User: A serine on a loop of my target sits right against a helix of my minibinder. The target is a YbjN domain-containing protein from an Oscillospiraceae bacterium, possibly just one domain of it.

Target: MLNTCAELFVENLKSKNLNFECGTTKSGDSVVEFPYSGKVAKMFFGGNDGGYLSIYVVYERVPEDKLSDVIFACNELNCRYKWVTFYVDSDNDVVLHDDAILSVSNAADEAFELLVRILKIGDEVKPDIMRAIYA

Starting binder: GLYWRPIPKSIEENIGLIEKMIAKTRAKIADVEEKLKNPGLKPLVRKVLQNNLAVHQADLADFLEELAEAKEELARAQ

Predicted starting complex, target first:
């Protein structure tokens, strides 16, 4: 069963005819996964009513010989962007991350706008990430 | 990583999902352990892989505990 904010967000996605998958974490957080442009956004709704939102976009796998270049690029991007962080996770994937606090009254709309924002930033920084991995 | 799974329809389905996560995590550990055998790794890369291994090992321990709890729940339901 999804928590309140996740359910409201999922109802918003359904009203827009958008696809998603959902589930839970061990701790009982609600999770909504949203596919976009060959990537996946993972949205974790935790805390009371699911109002603590964490969004992760798993972007690109980094080969070991490019880890230092990509870590450096992530640091440079973190200096340029105020609303999204960039890092390499324990699977060597570049990940974009954002956190927010939702109220039940605006959860559906706000979660969707934050999702759109992080996806747009991902598109904007794609050349920087690809240059670090492939150039 | 960022683990989650579909909402299970039954205790048995939950156990199956946990077992799949355990298998995936063991494969990640084996892969990282193999890569760490390379003596030519640059220091930063070795540190990253060592941290990855530690994270995967912690995840495995958590999944094994979760599996034990789910099996106890199943036994009580029978």
């Amino acid at each position: 069963m999804l928590n309140t904010c996740a359910e409201l967000f999922v109802e918003n996605l359904k009203s827009k005819n958008l696809n998603f998958e959902c589930g839970t974490t061990k701790s009982g957080d609600s999770v909504v996964e949203f596919p976009y442009s060959g990537k996946v956004a993972k949205m974790f709704f935790g805390g009371n009513d699911g109002g603590y939102l964490s969004i992760y976009v798993v972007y690109e796998r980094v080969p070991e010989d490019k880890l230092s270049d990509v870590i450096f690029a992530c640091n440079e991007l973190n200096c340029r962007y105020k609303w999204v962080t960039f890092y390499v996770d324990s699977d060597n994937d570049v990940v974009l991350h954002d956190d927010a606090i939702l109220s039940v009254s605006n959860a559906a709309d706000e979660a969707f706008e934050l999702l759109v924002r992080i996806l747009k930033i991902g598109d904007e920084v794609k050349p920087d990430i690809m240059r670090a991995i492939y150039a | 990583g960022l683990y989650w799974r579909p909402i299970p329809k039954s205790i048995e389905e939950n156990i199956g999902l946990i077992e799949k996560m355990i298998a995936k995590t063991r494969a990640k550990i084996a892969d990282v352990e193999e890569k760490l055998k390379n003596p030519g790794l640059k220091p930063l890369v070795r540190k990253v892989l060592q941290n990855n291994l530690a994270v995967h090992q912690a995840d495995l321990a958590d999944f094994l505990e979760e599996l034990a709890e789910a099996k106890e729940e199943l036994a009580r339901a029978q």

How do they fit together?

Expert: All structures and outcomes here are computed, with nothing measured at the bench. That serine is target Ser90, met by Asn52, Val55 and His56 of the binder's second helix. The start of that helix lies against target Glu64, Leu67 and Ser68. In the binder's opening loop, Leu2 rests on target Phe44 and Tyr56, and Trp4 lies across the target's strands.

User: What do A30E and R76K do?

Expert: Predicted affinity is about unchanged, so the starting design stays. These positions, one on each binder helix, make no lasting contact with the target before or after.

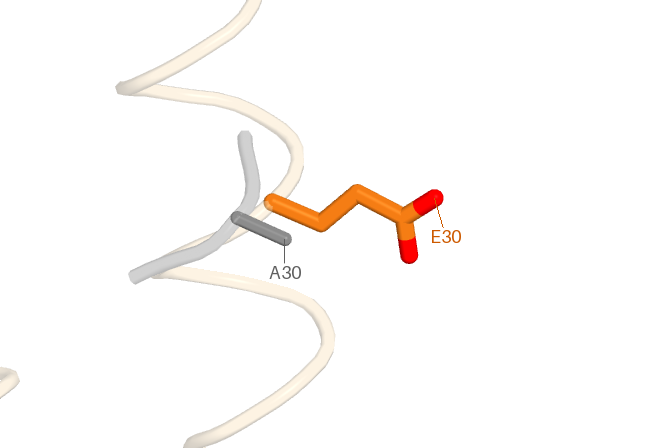
A30E, with no target residue near enough to draw; close-ups show old side chains in gray, new ones in orange and target residues in blue. Each close-up shows one of several predicted models, with close polar atoms joined by dashes; the discussion ignores those that don't recur across predictions.

User: What about V55S, H56R and E65D?

Expert: This variant ranks far worse and is dropped. Binder Arg56 hydrogen-bonds to target Ser90 and pairs with Asp91, but the packing of binder Val55 and His56 against the serine largely disappears. Binder Asp65 has no steady partner. New polar bonds may be poor compensation for a close fit.

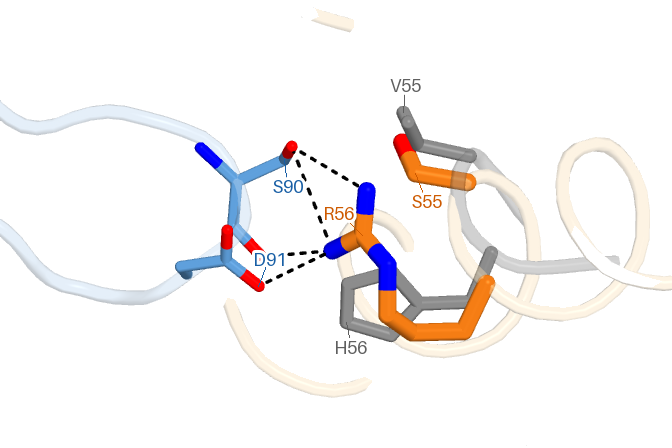
H56R and V55S beside target Ser90 and Asp91.

User: And K28Y with H56D?

Expert: The pair is predicted to destabilize the complex greatly. Binder Lys28, on the first helix, normally forms a salt bridge with target Asp91. Removing it while adding a negative charge near that aspartate is plausibly costly, but the variant cannot be placed reliably, so its contacts are unknown.

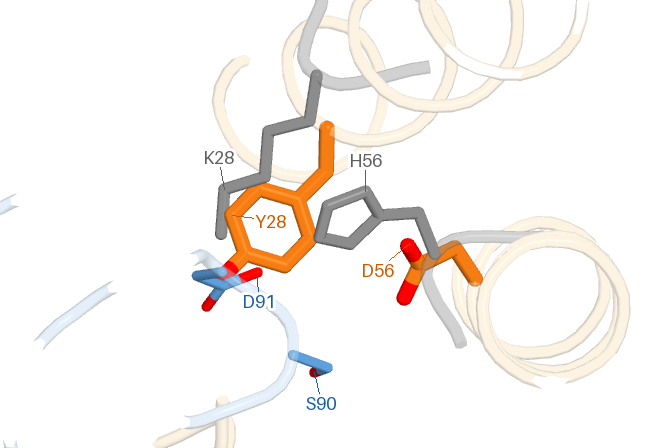
K28Y and H56D with target Ser90 and Asp91.

User: How do R5H and V48H fare?

Expert: Predicted affinity increases, making this the best design so far. Where binder Val48 touches only target Leu67, His48 also reaches Ile71 and Val88 and hydrogen-bonds to Asn92. Binder His5 loses the backbone bond to target Thr24, and binder Lys35 loses its salt bridge to target Glu64. The longer reach of His48 may help, but neither change is tested alone.

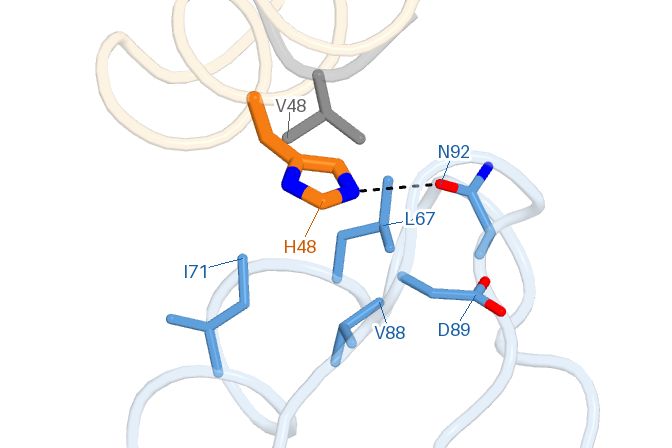
V48H among target Leu67, Ile71, Val88 and Asn92.

User: Suppose we add T25V, I29V and L49F.

Expert: The variant ranks better, and all three are carried forward. Binder Phe49 lies against target Glu64 and Leu67, where leucine only grazes the surface. The new valines, on the first helix, have no steady target contact. The binder's opening loop also regains its backbone bond to target Thr24, so the ring is only one possible cause.

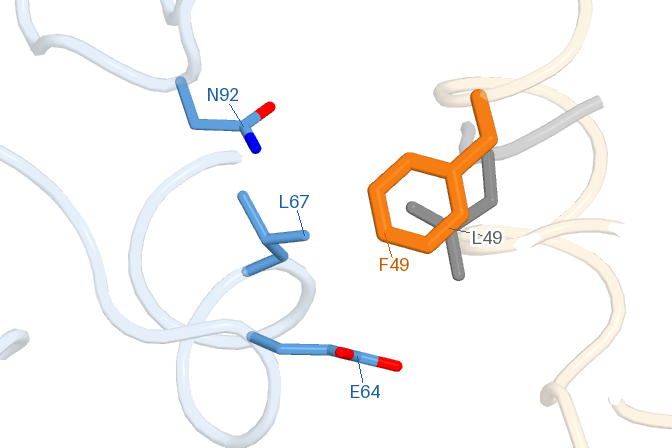
L49F near target Glu64, Leu67 and Asn92.

User: What happens with I7E and F49I?

Expert: The ranking hardly moves, and neither is kept. Binder Glu7 trades packing on target Met1, Gly23 and Thr24 for a hydrogen bond to the Met1 backbone. Binder Ile49 only brushes target Glu64, which pairs with binder Lys35 again. Gains and losses may cancel.

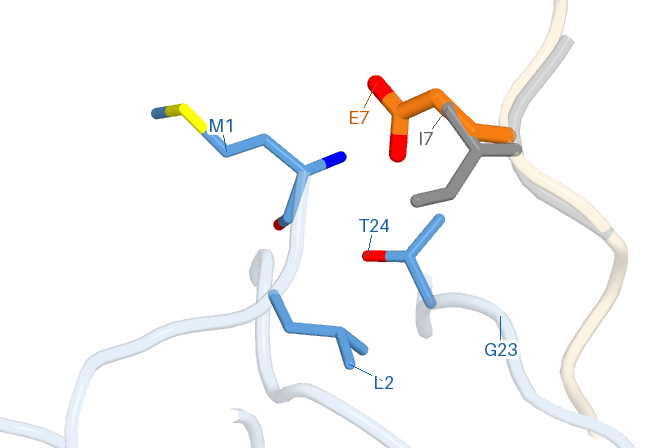
I7E beside target Met1, Leu2, Gly23 and Thr24.

User: And N14H with M21H?

Expert: They are predicted to stabilize the complex and join the best design so far. Neither first-helix position holds a contact with the target, before or after. A salt bridge appears between binder Glu65 and target Lys26, but the contacts do not show how these changes help.

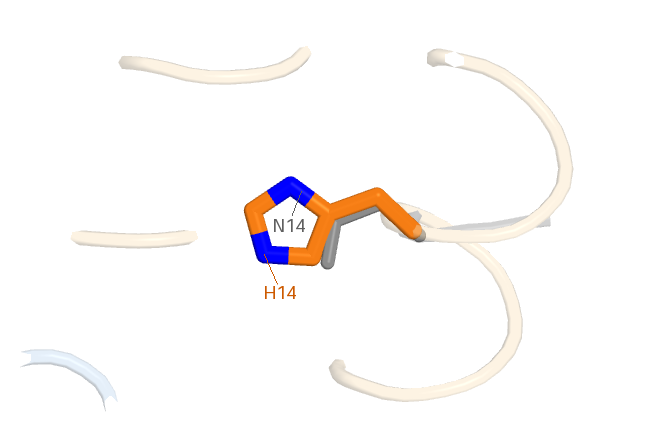
N14H, with no target residue close enough to show.

User: What do L2E and V55Y do to that design?

Expert: Predicted affinity decreases, so both are discarded. Binder Leu2 now nestles against target Lys42, Phe44 and Tyr56. Glutamate touches target Thr25 and Phe44 instead and comes close to Asp29, where like charges probably repel. Binder Tyr55 still rests on target Ser90.

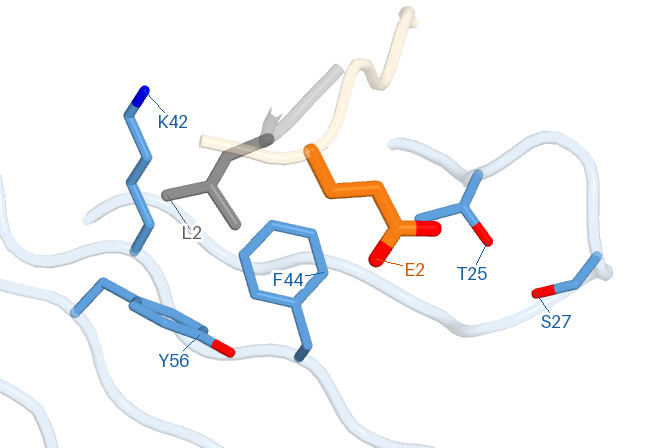
L2E among target Thr25, Lys42, Phe44 and Tyr56.

User: How about L2I, W4Q and E66W?

Expert: That combination ranks worse. Binder Trp4 covers target Glu21, Cys22, Gly23 and Val31 and hydrogen-bonds to Glu33, whereas Gln4 makes a backbone bond to target Thr24. The loop seems to shift: binder Tyr3 takes over target Val31 and Glu33, and binder Ile2 moves to target Lys26. Binder Trp66 adds contact with target Thr24 and Thr25, apparently too little to compensate.

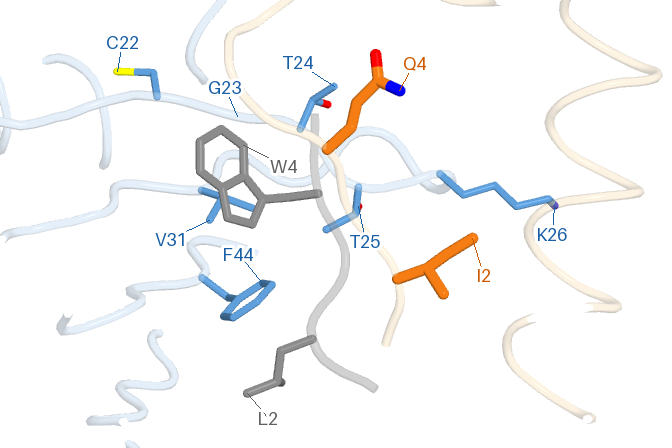
W4Q and L2I with target Cys22 through Lys26, Val31 and Phe44.

User: What follows from H5E and F49Y?

Expert: They are predicted to destabilize the complex. Binder Tyr49 keeps the ring's packing and adds a hydrogen bond to target Glu64, while binder Glu5 keeps the backbone bond to target Thr24. However, binder Ile7 slips off target Gly23 and Thr24, which may outweigh the extra bond.

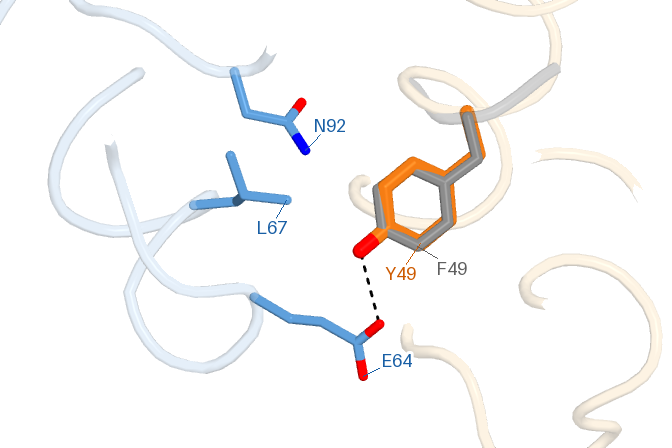
F49Y near target Glu64, Leu67 and Asn92.

User: And V45Y with N52H?

Expert: Predicted affinity decreases sharply. Binder Asn52 hydrogen-bonds to both the backbone of target Ser90 and to Asn92, a job suited to a compact amide, and histidine loses the Asn92 bond. Binder Tyr45 only skims target Leu67, where valine sits snugly. Neighbouring contacts loosen too, suggesting that the bulkier side chains unseat the helix.

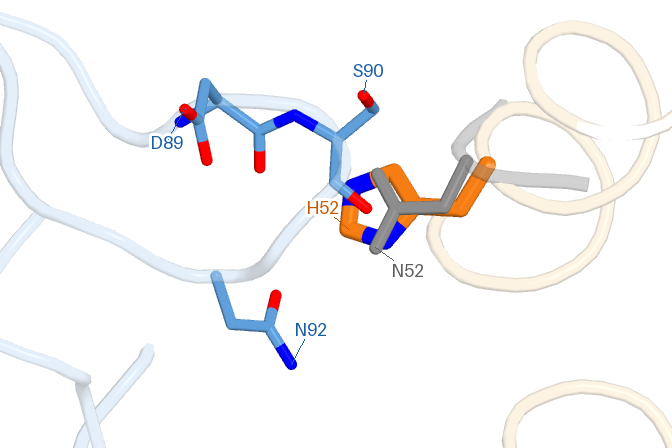
N52H beside target Asp89, Ser90 and Asn92.

User: What about P6T and L41F?

Expert: This variant ranks worse. Both binder loop positions remain at the fringe, position 6 by target Cys22 and Gly23 and position 41 by Glu64, so their contacts explain little. Proline's rigidity may help shape the opening loop.

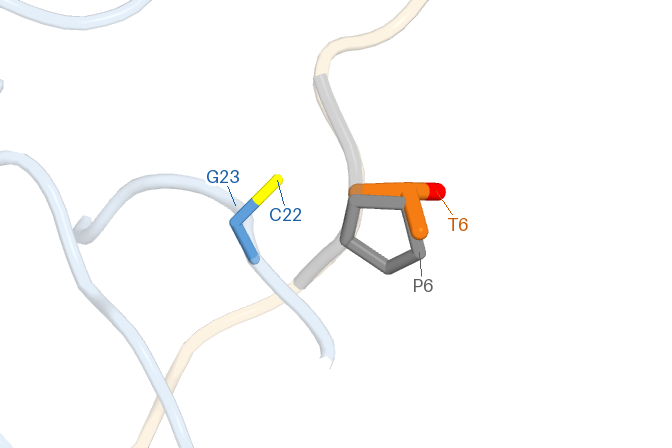
P6T next to target Cys22 and Gly23.

User: How do Y3H, W4V and H5T turn out?

Expert: A large decrease in predicted affinity follows. Binder Val4 reaches only target Glu21 and Cys22, lacking tryptophan's broad face and its bond to Glu33. Binder His3 and Thr5 make no lasting contact, so the backbone bond to target Thr24 goes. With binder Leu2 and Ile7 also losing contacts, the whole loop appears to loosen.

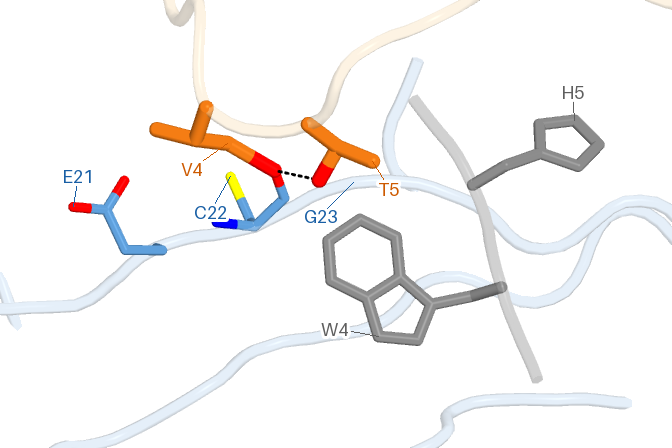
W4V and H5T by target Glu21, Cys22 and Gly23, with the old binder laid onto the new pose.

User: And L2Y with I7H?

Expert: The pair ranks worse. Binder Tyr2 keeps target Phe44 and Tyr56, exchanges Lys42 for Asp89 and hydrogen-bonds to Tyr87. Binder His7 retains isoleucine's contacts and bonds to the backbone of target Met1. The salt bridge to target Lys26 disappears, but the contacts offer no clear explanation.

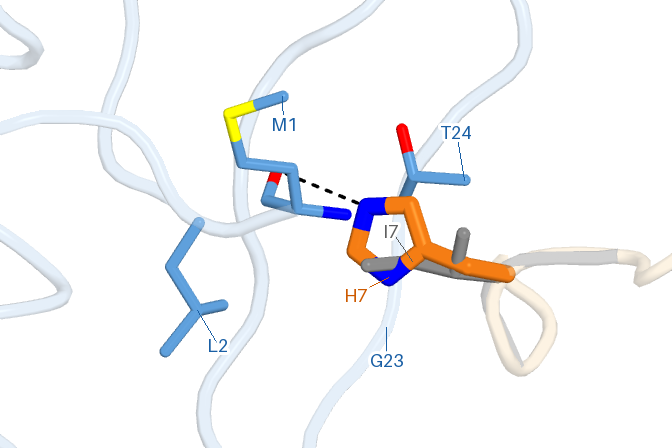
I7H beside target Met1, Leu2, Gly23 and Thr24.

User: What do K35E, F49W and E66P do?

Expert: They are predicted to destabilize the complex severely. No trustworthy pose emerges, so any reason is conjecture. Binder Glu35 could repel target Glu64, binder Trp49 could crowd the spot phenylalanine occupies, and proline could disrupt the second helix where it meets target Lys26.

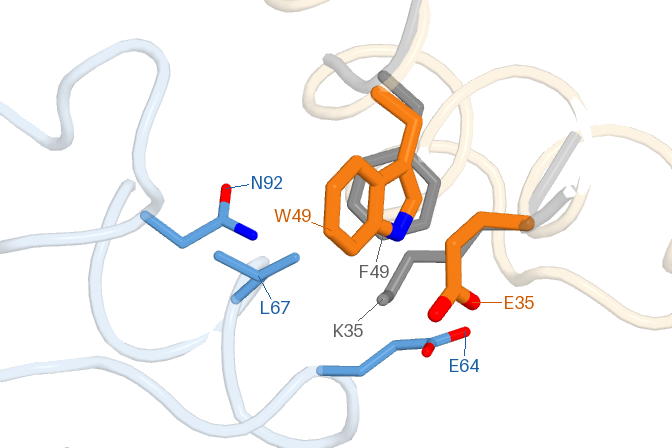
F49W and K35E by target Glu64, Leu67 and Asn92, with the variant laid onto the earlier design's pose.

User: What if H48V and F49L restore the starting residues?

Expert: Predicted affinity stays about level, and the best design so far keeps His48 and Phe49. The smaller residues lose contacts, including packing on target Val88 and a bond to Asn92, while binder Lys35 and Val45 return to target Glu64. The two arrangements seem comparable, which cautions against crediting the earlier gains to those rings.

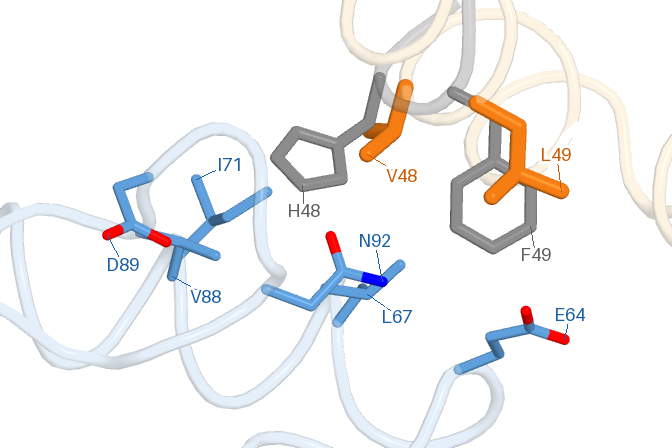
H48V and F49L among target Glu64, Leu67, Val88 and Asn92.

User: How about L2D and F49R?

Expert: The variant ranks far worse. Binder Asp2 scarcely reaches target Lys42 and Phe44, and binder Arg49 swaps packing for a salt bridge with target Glu64. Charged groups probably make poor substitutes for nonpolar contact at one or both sites.

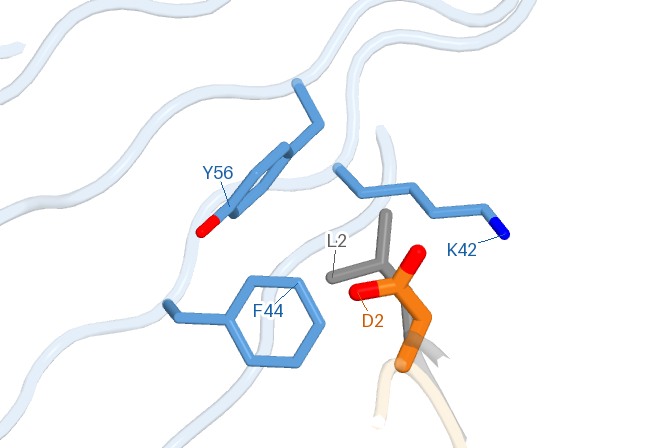
L2D near target Lys42, Phe44 and Tyr56.

User: And H5D, F49R and V55N?

Expert: Predicted affinity decreases steeply. Binder Arg49 again pairs with target Glu64, and binder Asn55 hydrogen-bonds to target Ser90, each at the expense of packing. Binder Asp5 keeps its backbone bond, but Ile7 leaves target Gly23 and Thr24, as in the H5E variant. Lost packing is a likely cause, though no change is isolated.

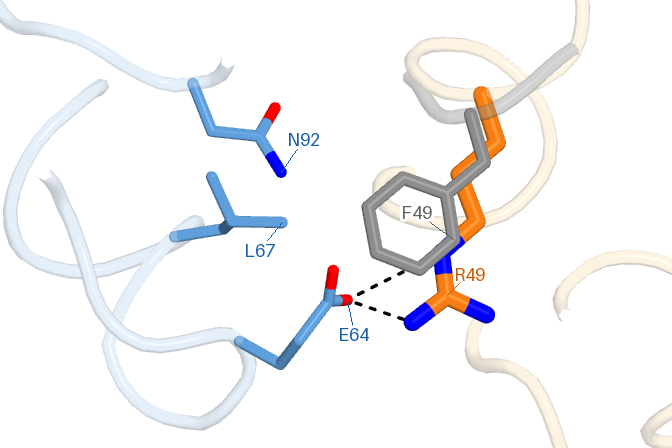
F49R beside target Glu64, Leu67 and Asn92.

User: Which design is best overall?

Expert: The one carrying R5H, N14H, M21H, T25V, I29V, V48H and L49F. It ranks far better than the start, and its interface is predicted with confidence.

Its sequence: GLYWHPIPKSIEEHIGLIEKHIAKVRAKVADVEEKLKNPGLKPLVRKHFQNNLAVHQADLADFLEELAEAKEELARAQ

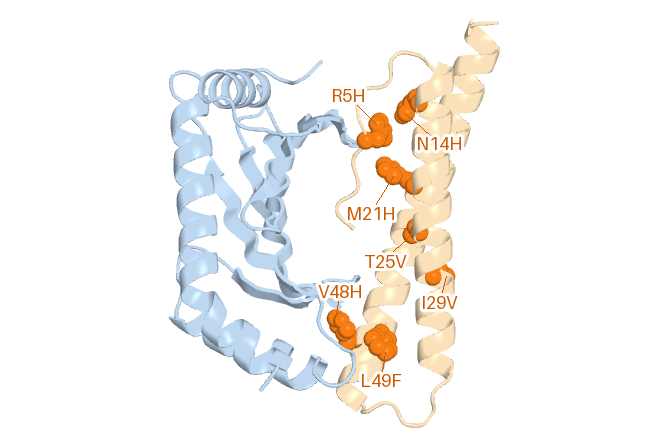
The whole final complex, with the target pale blue, the binder pale orange and side chains that differ from the start as orange spheres.

User: So what does this target want from a binder?

Expert: The predictions favor close packing by both the opening loop and the second helix, though changes come in groups and single-position preferences are inferred. In the loop, they favor Leu2 against target Phe44 and Tyr56, the broad ring of Trp4 bonded to target Glu33, and a backbone bond from position 5 to target Thr24, perhaps helped by binder Pro6.

Around target Ser90, they favor the binder's compact Asn52 amide, nonpolar Val55 and hydrogen-bonding His56 ring, with positive Lys28 facing target Asp91. Near target Leu67 there is more freedom: binder His48 with Phe49 ranks about level with Val48 and Leu49, and Ile49 is tolerated too.

They disfavor variants with acids at binder positions 2, 5 or 56, smaller replacements for Trp4, added bulk at 45 and 52, arginine at 49, or proline within the second helix. Above all, extra hydrogen bonds and salt bridges do not raise predicted affinity here when they take the place of packing.